Target, DNA mismatch repair protein MutS from an Erysipelotrichaceae bacterium (possibly a single domain): MIETIDLHQLTRKEAEFVLNFRINAMPSSVREIVVIHGYHNGIKLRGYVRNVYAHPRVIQKIASTNPGETIFQLKK

Starting antibody Fv: VH: EVQLQQSGAELVRAGSSVKMSCKASGYTFTDYRMNWVKQRPGQGLEWIGYILTDDGDTKYNEKFKGKTTLTVDKSSSTAYMQLRSLTSEDSAVYFCARLVVFPDGIALDYWGQGTTLTVSS VL: DIQMTQTTSSLSASLGDRVTISCRASQDVNKNLNWYQQKPDGTVKLLIYYASSLYSGVPSRFSGSGSGTDYSLTISNLEQEDIATYFCQQTLSLPWTFGGGTKLEIK

A model of the two together, with the target as the first chain:
């Protein structure tokens, strides 16, 4: 099961809140998240999502062919 | 109890400036963006901009860039909006409103009572 | 900029009625759509966020629906206190924009 989390227009602090809240509440059937963070004016948010953000359930991050998105793969 | 208390009505001359305030209470001021919204008589609502209350960074609707300056005083939990070079088009009610971030959306959950600005020639 | 249109500017209904207020976006806003109530005294309250989520403390007779470009606010069992102007707002992209409002009167 795939979920989408849209972080565009959020600050890093707000994005961290949303990511933690949403992932903590996701059932074990969700195995993948499409994280929308933006590309041009969202460079800081992309770097945060790809290189800094961590959650115990996220086992891998994959750069999407869309530069405004990152794929999180989740364990059960 | 969350409250946003705005400064009182203003009557000012065209060409001058005005600065109005929005004092927040009942929550941690620096955790939420503060927004400003304009309502002209008999017209809808226009988003003016927001300010990040922790570091003072701002985002303006392009329509209001150059007209408006948003600031905050963290020690008093107060947001300010200054309007310059006033014309009759600036006569309106101005609201401050707190932005809340839900896991699946954002919204303006608490609004001040509004400050009525009247610009006279 | 995303334009938000509420084609009905004024609406009259009777106590106890079911009322639906429409809002259309100029492009898909992907449920990034809020509803606000402005009472005659000017006070503004959030009713619905994310198209259909009921804000805490709002009576359950208020509900929101829609997707894409077309959204609705429904008020069931209309009460006197529901006399107000109702505004939709998109939050998908800056600048955030509001509909022109629908004024609801009780006849």
């Amino acid at each position: 099961m795939i979920e989408t989390i849209d972080l565009h227009q959020l600050t890093r602090k707000e994005a961290e809140f949303v990511l933690n809240f949403r992932i903590n509440a996701m059932p074990s059937s969700v195995r993948e998240i499409v994280v929308i963070h933006g590309y041009h004016n969202g460079i800081k948010l992309r770097g945060y999502v790809r290189n800094v953000y961590a959650h115990p359930r996220v086992i891998q991050k994959i750069a999407s062919t869309n530069p405004g998105e990152t794929i999180f793969q989740l364990k059960k | 109890e969350v409250q946003l208390q705005q400064s009182g009505a203003e009557l000012v001359r065209a060409g001058s400036s005005v600065k109005m305030s929005c004092k927040a209470s009942g929550y941690t001021f620096t955790d939420y963006r503060m927004n400003w919204v304009k309502q002209r008589p008999g017209q809808g609502l226009e988003w003016i901009g927001y300010i990040l209350t922790d570091d003072g960074d701002t985002k303006y609707n392009e329509k209001f860039k150059g007209k408006t300056t948003l600031t905050v005083d963290k020690s008093s939990s107060t947001a300010y909006m200054q309007l310059r070079s006033l014309t009759s088009e600036d006569s309106a009610v101005y609201f401050c409103a707190r932005l809340v971030v839900f896991p699946d959306g954002i919204a303006l959950d608490y609004w001040g009572q509004g400050t009525t600005l009247t610009v006279s020639s | 900029d995303i334009q938000m249109t509420q084609t009905t500017s004024s609406l009259s209904a009777s106590l106890g009625d079911r009322v639906t207020i429409s809002c259309r976006a100029s492009q898909d806003v992907n449920k990034n759509l809020n509803w606000y109530q402005q009472k005659p005294d000017g006070t503004v309250k959030l009713l619905i966020y994310y198209a259909s989520s009921l804000y805490s403390g709002v009576p359950s007779r208020f509900s929101g629906s829609g997707s894409g470009t077309d959204y609705s606010l429904t008020i069931s069992n209309l009460e006197q206190e529901d006399i107000a102007t109702y505004f939709c707002q998109q939050t998908l992209s800056l600048p955030w924009t509001f509909g022109g409002g629908t004024k609801l009167e009780i006849k």

The site comprised strand residue Asp6, a loop from His8 to Thr11, and a helical surface bearing Lys13, Glu14, Phe17, Val18, Phe21 and Arg22. Antibody residues are labelled VH or VL and numbered sequentially along each chain; unlabelled residues are the target's. All structures and binding outcomes here were computed, not measured. Each step modified the template, meaning the best design so far.

Step 1 changed VH proline 103 to aspartate and VH isoleucine 106 to serine. The proline had rested against Phe21 and Arg22, its backbone hydrogen-bonding to Arg22, while the isoleucine grazed Leu10. Following these substitutions, the antibody was predicted to bind far more weakly. No reliable pose emerged, perhaps because polar groups suited this hydrophobic patch poorly.

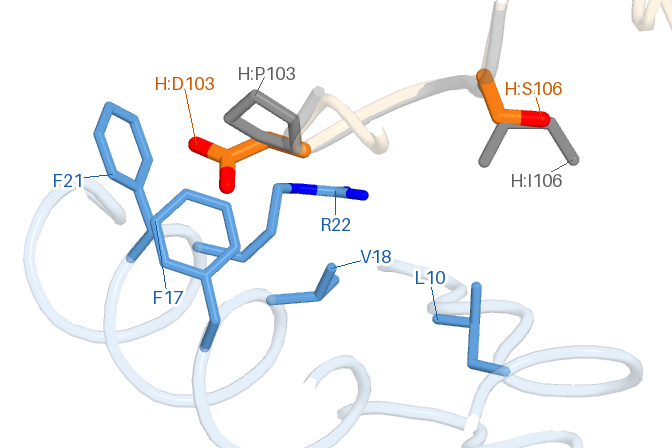
VH Asp103 and Ser106 overlaid on the template's pose near Leu10, Phe21 and Arg22, with old side chains gray, new ones orange and target residues blue. In every panel, a dashed line is a polar contact in that particular model; the discussion ignores those that don't recur across predictions.

Step 2 changed VH arginine 33 to isoleucine and VH valine 101 to glycine. The arginine had formed a salt bridge with Glu14 and a hydrogen bond to the Gln9 backbone; the valine had contacted Leu10 and Glu14. The variant showed greatly reduced predicted binding. Its placement was uncertain, plausibly because both charge pairing and packing had been removed.

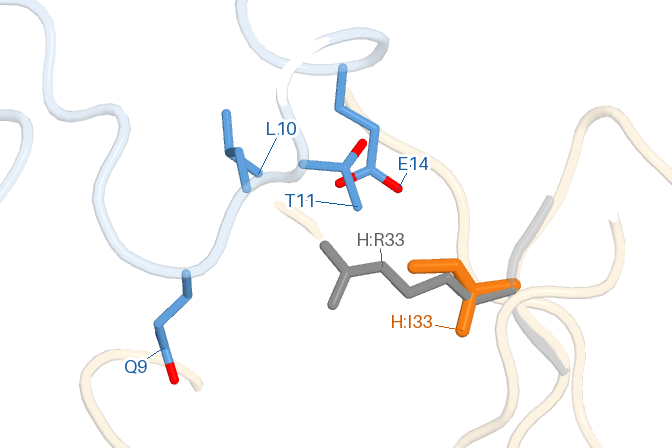
VH Ile33 overlaid on the template's pose near Gln9 and Glu14.

Step 3 replaced VH arginine 33, the partner of Gln9 and Glu14, with phenylalanine, and changed VH aspartate 54, which skimmed Lys13, to tyrosine. In silico, this looked like a major downgrade. The model found no convincing pose, and neither ring could have supplied the charge it replaced.

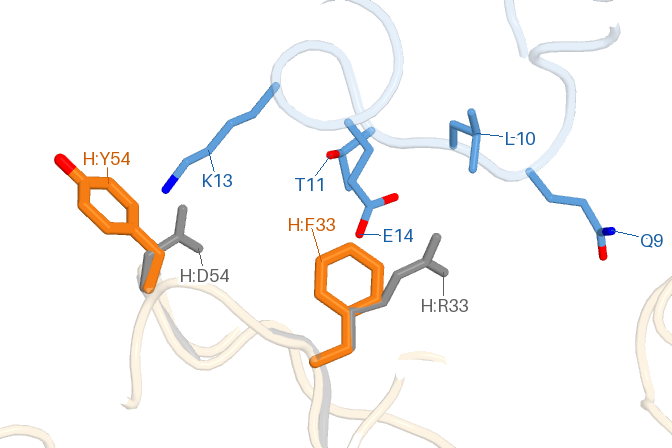
VH Phe33 and Tyr54 overlaid on the template's pose near Gln9, Lys13 and Glu14.

Step 4 changed VH isoleucine 106, at the edge of Leu10, to tyrosine, and VL leucine 92, whose backbone bonded to His8 and Gln9, to glutamate. The predicted effect on binding was strongly unfavorable. Without a dependable pose the cause stayed open, though crowding by the ring or repulsion from Asp6 was conceivable.

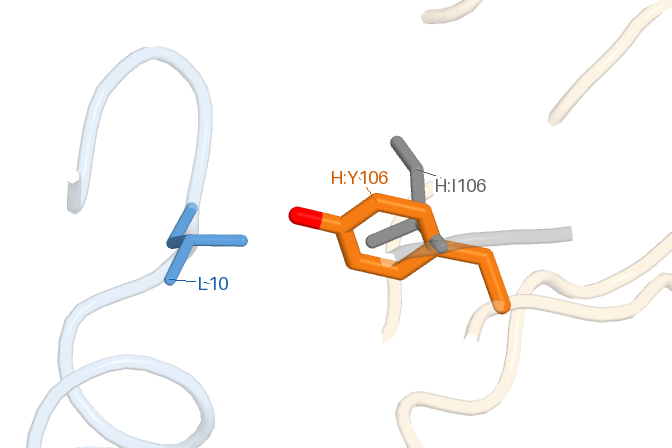
VH Tyr106 shown with Leu10.

Step 5 changed VH arginine 33 to leucine and VH valine 101 to glutamine; both originals touched Glu14, along with Gln9 and Leu10 respectively. With these substitutions, modelled binding became much weaker. The complex was poorly defined, possibly reflecting the missing salt bridge or an amide set against Leu10.

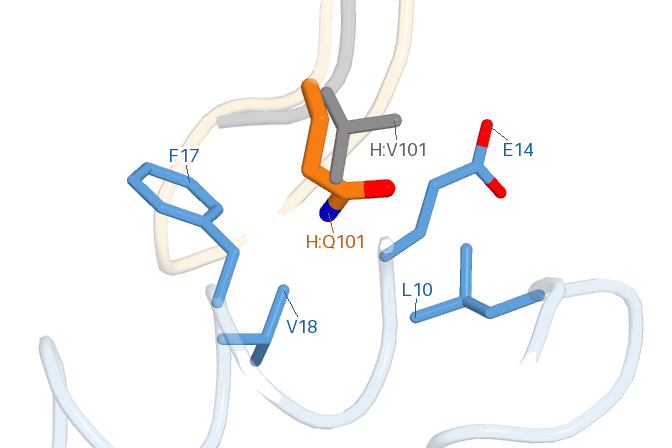
VH Gln101 overlaid on the template's pose near Leu10 and Glu14.

Step 6 changed VH aspartate 104 to tyrosine and VL asparagine 30 to lysine. Neither original had a steady target contact. The variant showed improved predicted binding and became the template. VH Tyr104 lay against Arg22, and VH Pro103 traded its packing on Arg22 for Phe17. Aromatic rings pair well with arginine's flat, charged tip, which may explain the gain. VL Lys30 made no lasting contact, but its contribution was not tested separately.

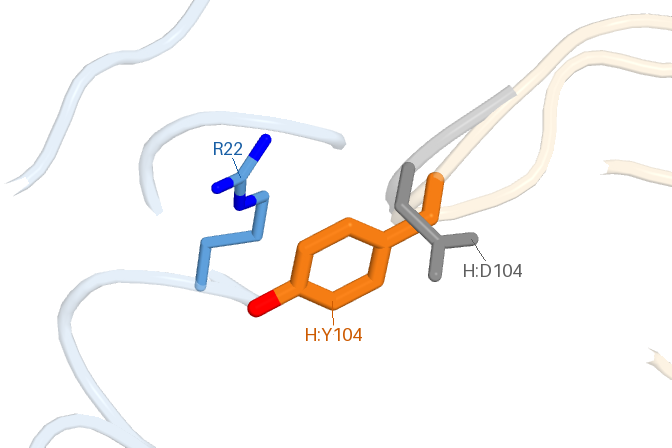
VH Tyr104 shown with Arg22.

Step 7 changed VH arginine 33, still bonded to Gln9 and Glu14, to tyrosine, and VH leucine 52, which rested on Thr11, to glutamate. The computed result was a steep downgrade. No trustworthy pose remained; losing a positive charge and adding a negative one near Glu14 probably worked against it.

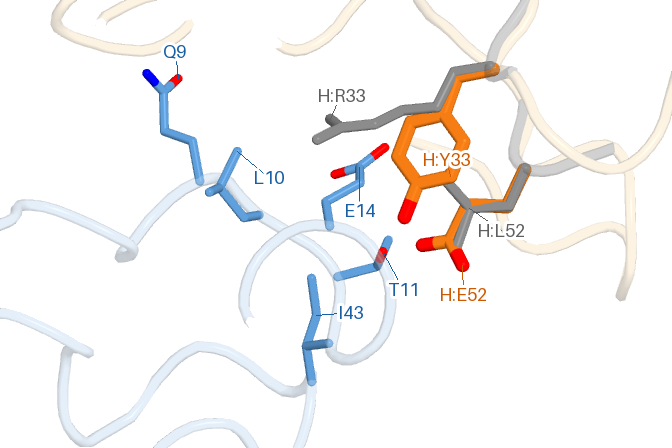
VH Tyr33 and Glu52 overlaid on the template's pose near Thr11 and Glu14.

Step 8 changed VH valine 101 to arginine and VH proline 103 to isoleucine. The valine had packed against Leu10 and Glu14, the proline against Phe17 and Phe21. The predicted effect was highly unfavorable, and the antibody could not be placed reliably. Arginine may have been too large, or the loop may have needed proline's rigidity.

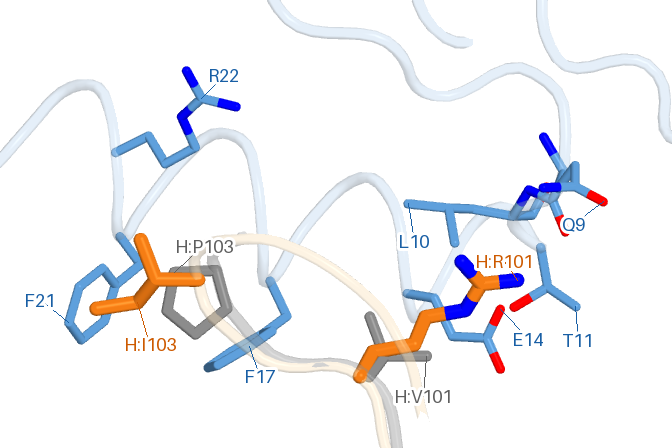
VH Arg101 and Ile103 overlaid on the template's pose near Leu10, Glu14, Phe17 and Phe21.

Step 9 changed VH isoleucine 106, which brushed Gln9 and Leu10, to methionine, and VL serine 93, which brushed Gln9, to asparagine. Following these substitutions, the antibody was expected to bind more strongly, and both were carried forward. VH Met106 stayed peripheral, while VL Asn93 hydrogen-bonded to His8. The amide's longer reach may have helped, though the pair was not separated.

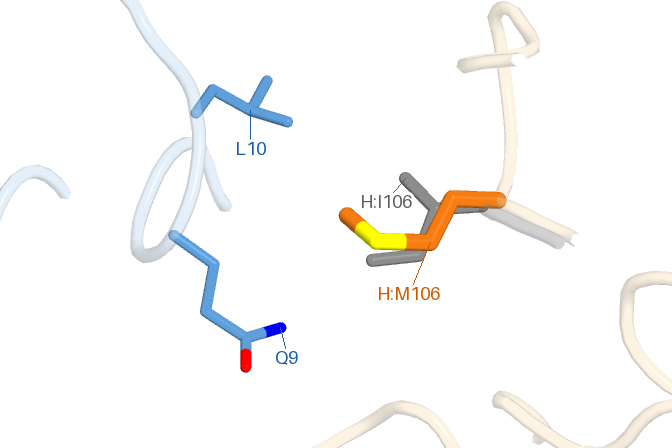
VH Met106 shown with Gln9 and Leu10.

Step 10 changed VH proline 103, against Phe17 and Phe21, to aspartate, and VH tyrosine 104, against Arg22, to valine. The variant showed sharply reduced predicted binding. VH Asp103 kept only Phe21, VH Val104 scarcely reached Arg22, and VL Asn93 lost its bond to His8. Thinner coverage of the helix was a likely cause.

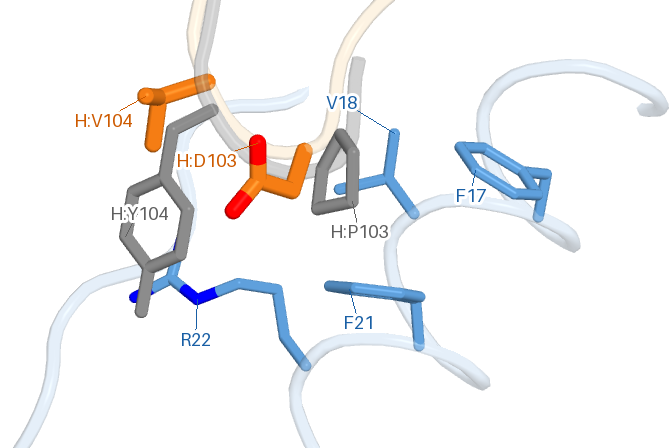
VH Asp103 and Val104 shown with Phe17, Phe21 and Arg22.

Step 11 changed VH proline 103, on the same phenylalanines, to serine, and VL leucine 92, backbone-bonded to His8 and Gln9, to phenylalanine. In silico, this looked like a downgrade. VH Ser103 touched Phe21 and Arg22 but not Phe17. VL Phe92 kept the backbone bonds and packed against His8, and VH Tyr104 gained a hydrogen bond to Arg22. Losing the proline apparently outweighed these additions.

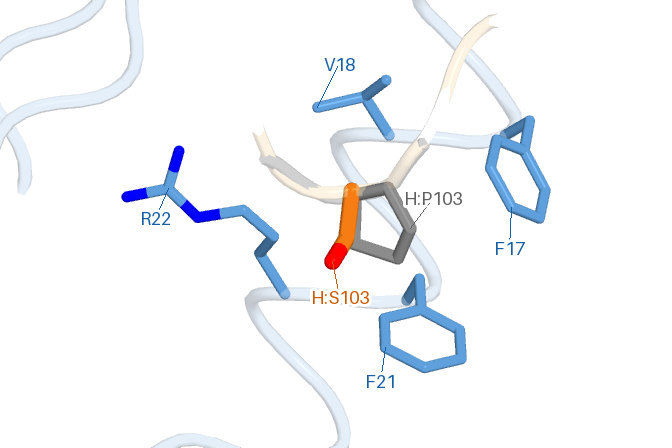
VH Ser103 shown with Phe17, Phe21 and Arg22.

Step 12 changed VH leucine 52, on Thr11, to valine, and VL leucine 92, with its backbone bonds to His8 and Gln9, to arginine. The predicted effect was favorable, and this became the template. VL Arg92 retained those bonds, formed a salt bridge with Asp6, and both packed against and hydrogen-bonded to His8. VH Val52 stayed on Thr11, now joined by VH Arg33, while VL Asn93 lost its His8 bond. The new charge pair was a plausible contributor, although the smaller valine may also have helped.

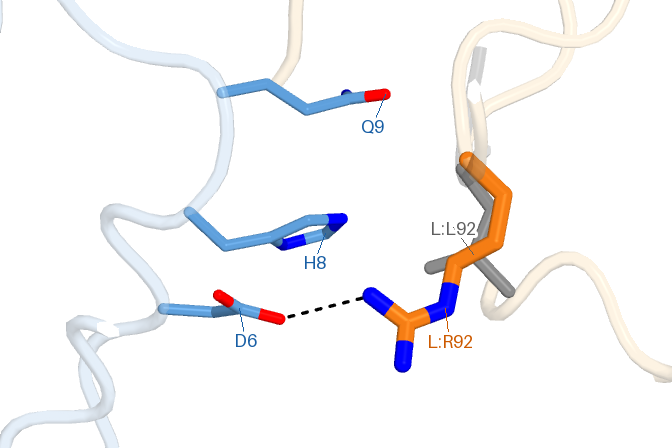
VL Arg92 shown with Asp6, His8 and Gln9.

Step 13 changed VH valine 52, on Thr11, to tyrosine, and VH tyrosine 104, by then both packed against and hydrogen-bonded to Arg22, to asparagine. Afterwards, modelled binding was far weaker. Both new residues kept those contacts, but VH Asp31 lost its salt bridge with Lys13 and VH Arg33 left Thr11. The bulky ring may have displaced its neighbours.

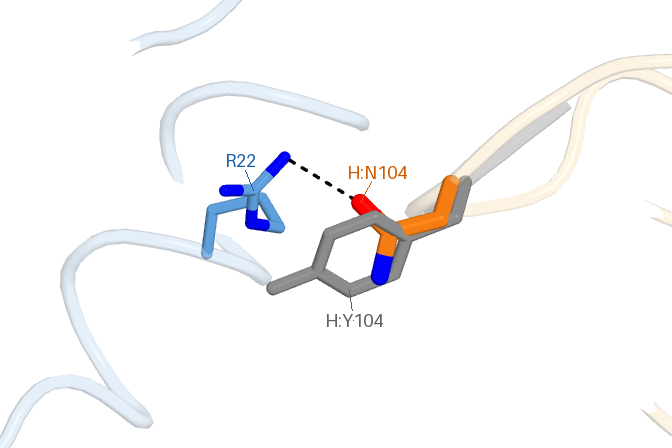
VH Asn104 shown with Arg22.

Step 14 changed VH phenylalanine 102 to glutamate and VL asparagine 93 to leucine. The former had only grazed Phe17 and Val18, the latter His8 and Gln9. The variant showed reduced predicted binding. The contacts remained equally marginal and did not explain the decline.

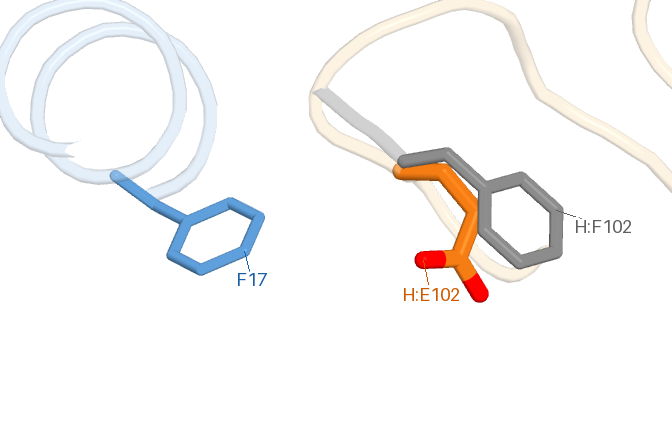
VH Glu102 shown with Phe17.

Step 15 changed VH arginine 33, which engaged Gln9, Thr11 and Glu14, to proline, and VH phenylalanine 102, bordering Phe17 and Val18, to leucine. The computed result was a severe downgrade. No credible pose was found, as with every other replacement of this arginine, suggesting a need for its charge and hydrogen bonding.

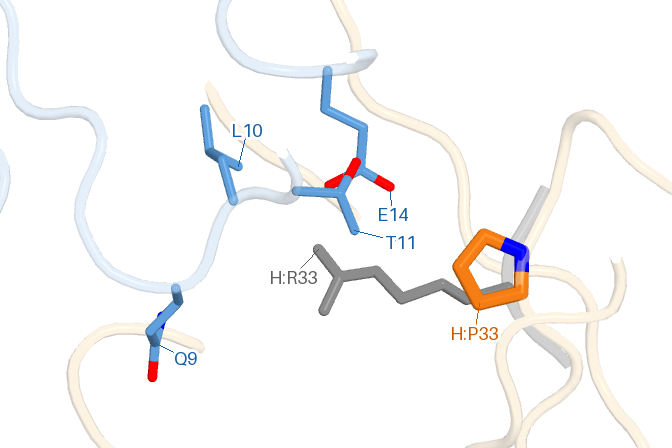
VH Pro33 overlaid on the template's pose near Gln9, Thr11 and Glu14.

The best design came from step 12 and carried VH Val52, Tyr104 and Met106 with VL Lys30, Arg92 and Asn93. It had a confidently modelled interface and far better predicted binding than the start.

Final sequence: VH: EVQLQQSGAELVRAGSSVKMSCKASGYTFTDYRMNWVKQRPGQGLEWIGYIVTDDGDTKYNEKFKGKTTLTVDKSSSTAYMQLRSLTSEDSAVYFCARLVVFPYGMALDYWGQGTTLTVSS VL: DIQMTQTTSSLSASLGDRVTISCRASQDVKKNLNWYQQKPDGTVKLLIYYASSLYSGVPSRFSGSGSGTDYSLTISNLEQEDIATYFCQQTRNLPWTFGGGTKLEIK

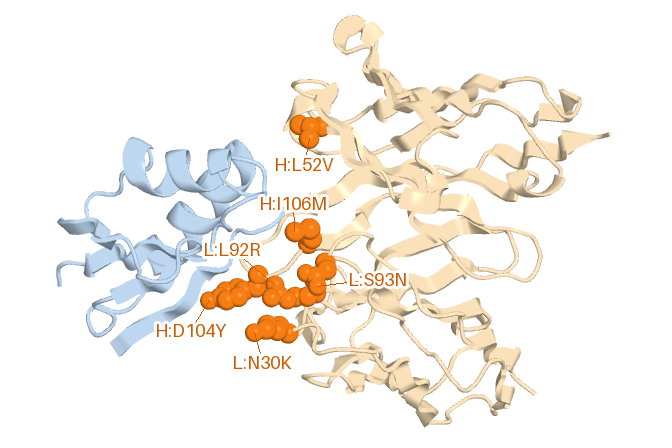
The final complex, with the target pale blue, the antibody pale orange and side chains differing from the start as orange spheres.

Overall, the predictions favored complementary charges: VH Arg33 opposite Glu14, VH Asp31 opposite Lys13 and VL Arg92 opposite Asp6. They favored compact nonpolar residues at VH 52 against Thr11 and VH 101 against Leu10, proline at VH 103 against Phe17 and Phe21, and tyrosine at VH 104 against Arg22. Gln9 was held by the backbones of VL Thr91, Arg92 and Leu94 and by VL Trp96.

Substitutions always came in pairs, so individual effects remained inferences. On that evidence, the predictions argued against replacing VH Arg33, Val101 or Pro103, against placing a bulky ring at VH 52, and against introducing acidic residues beside Asp6, Glu14 or the helix's hydrophobic face.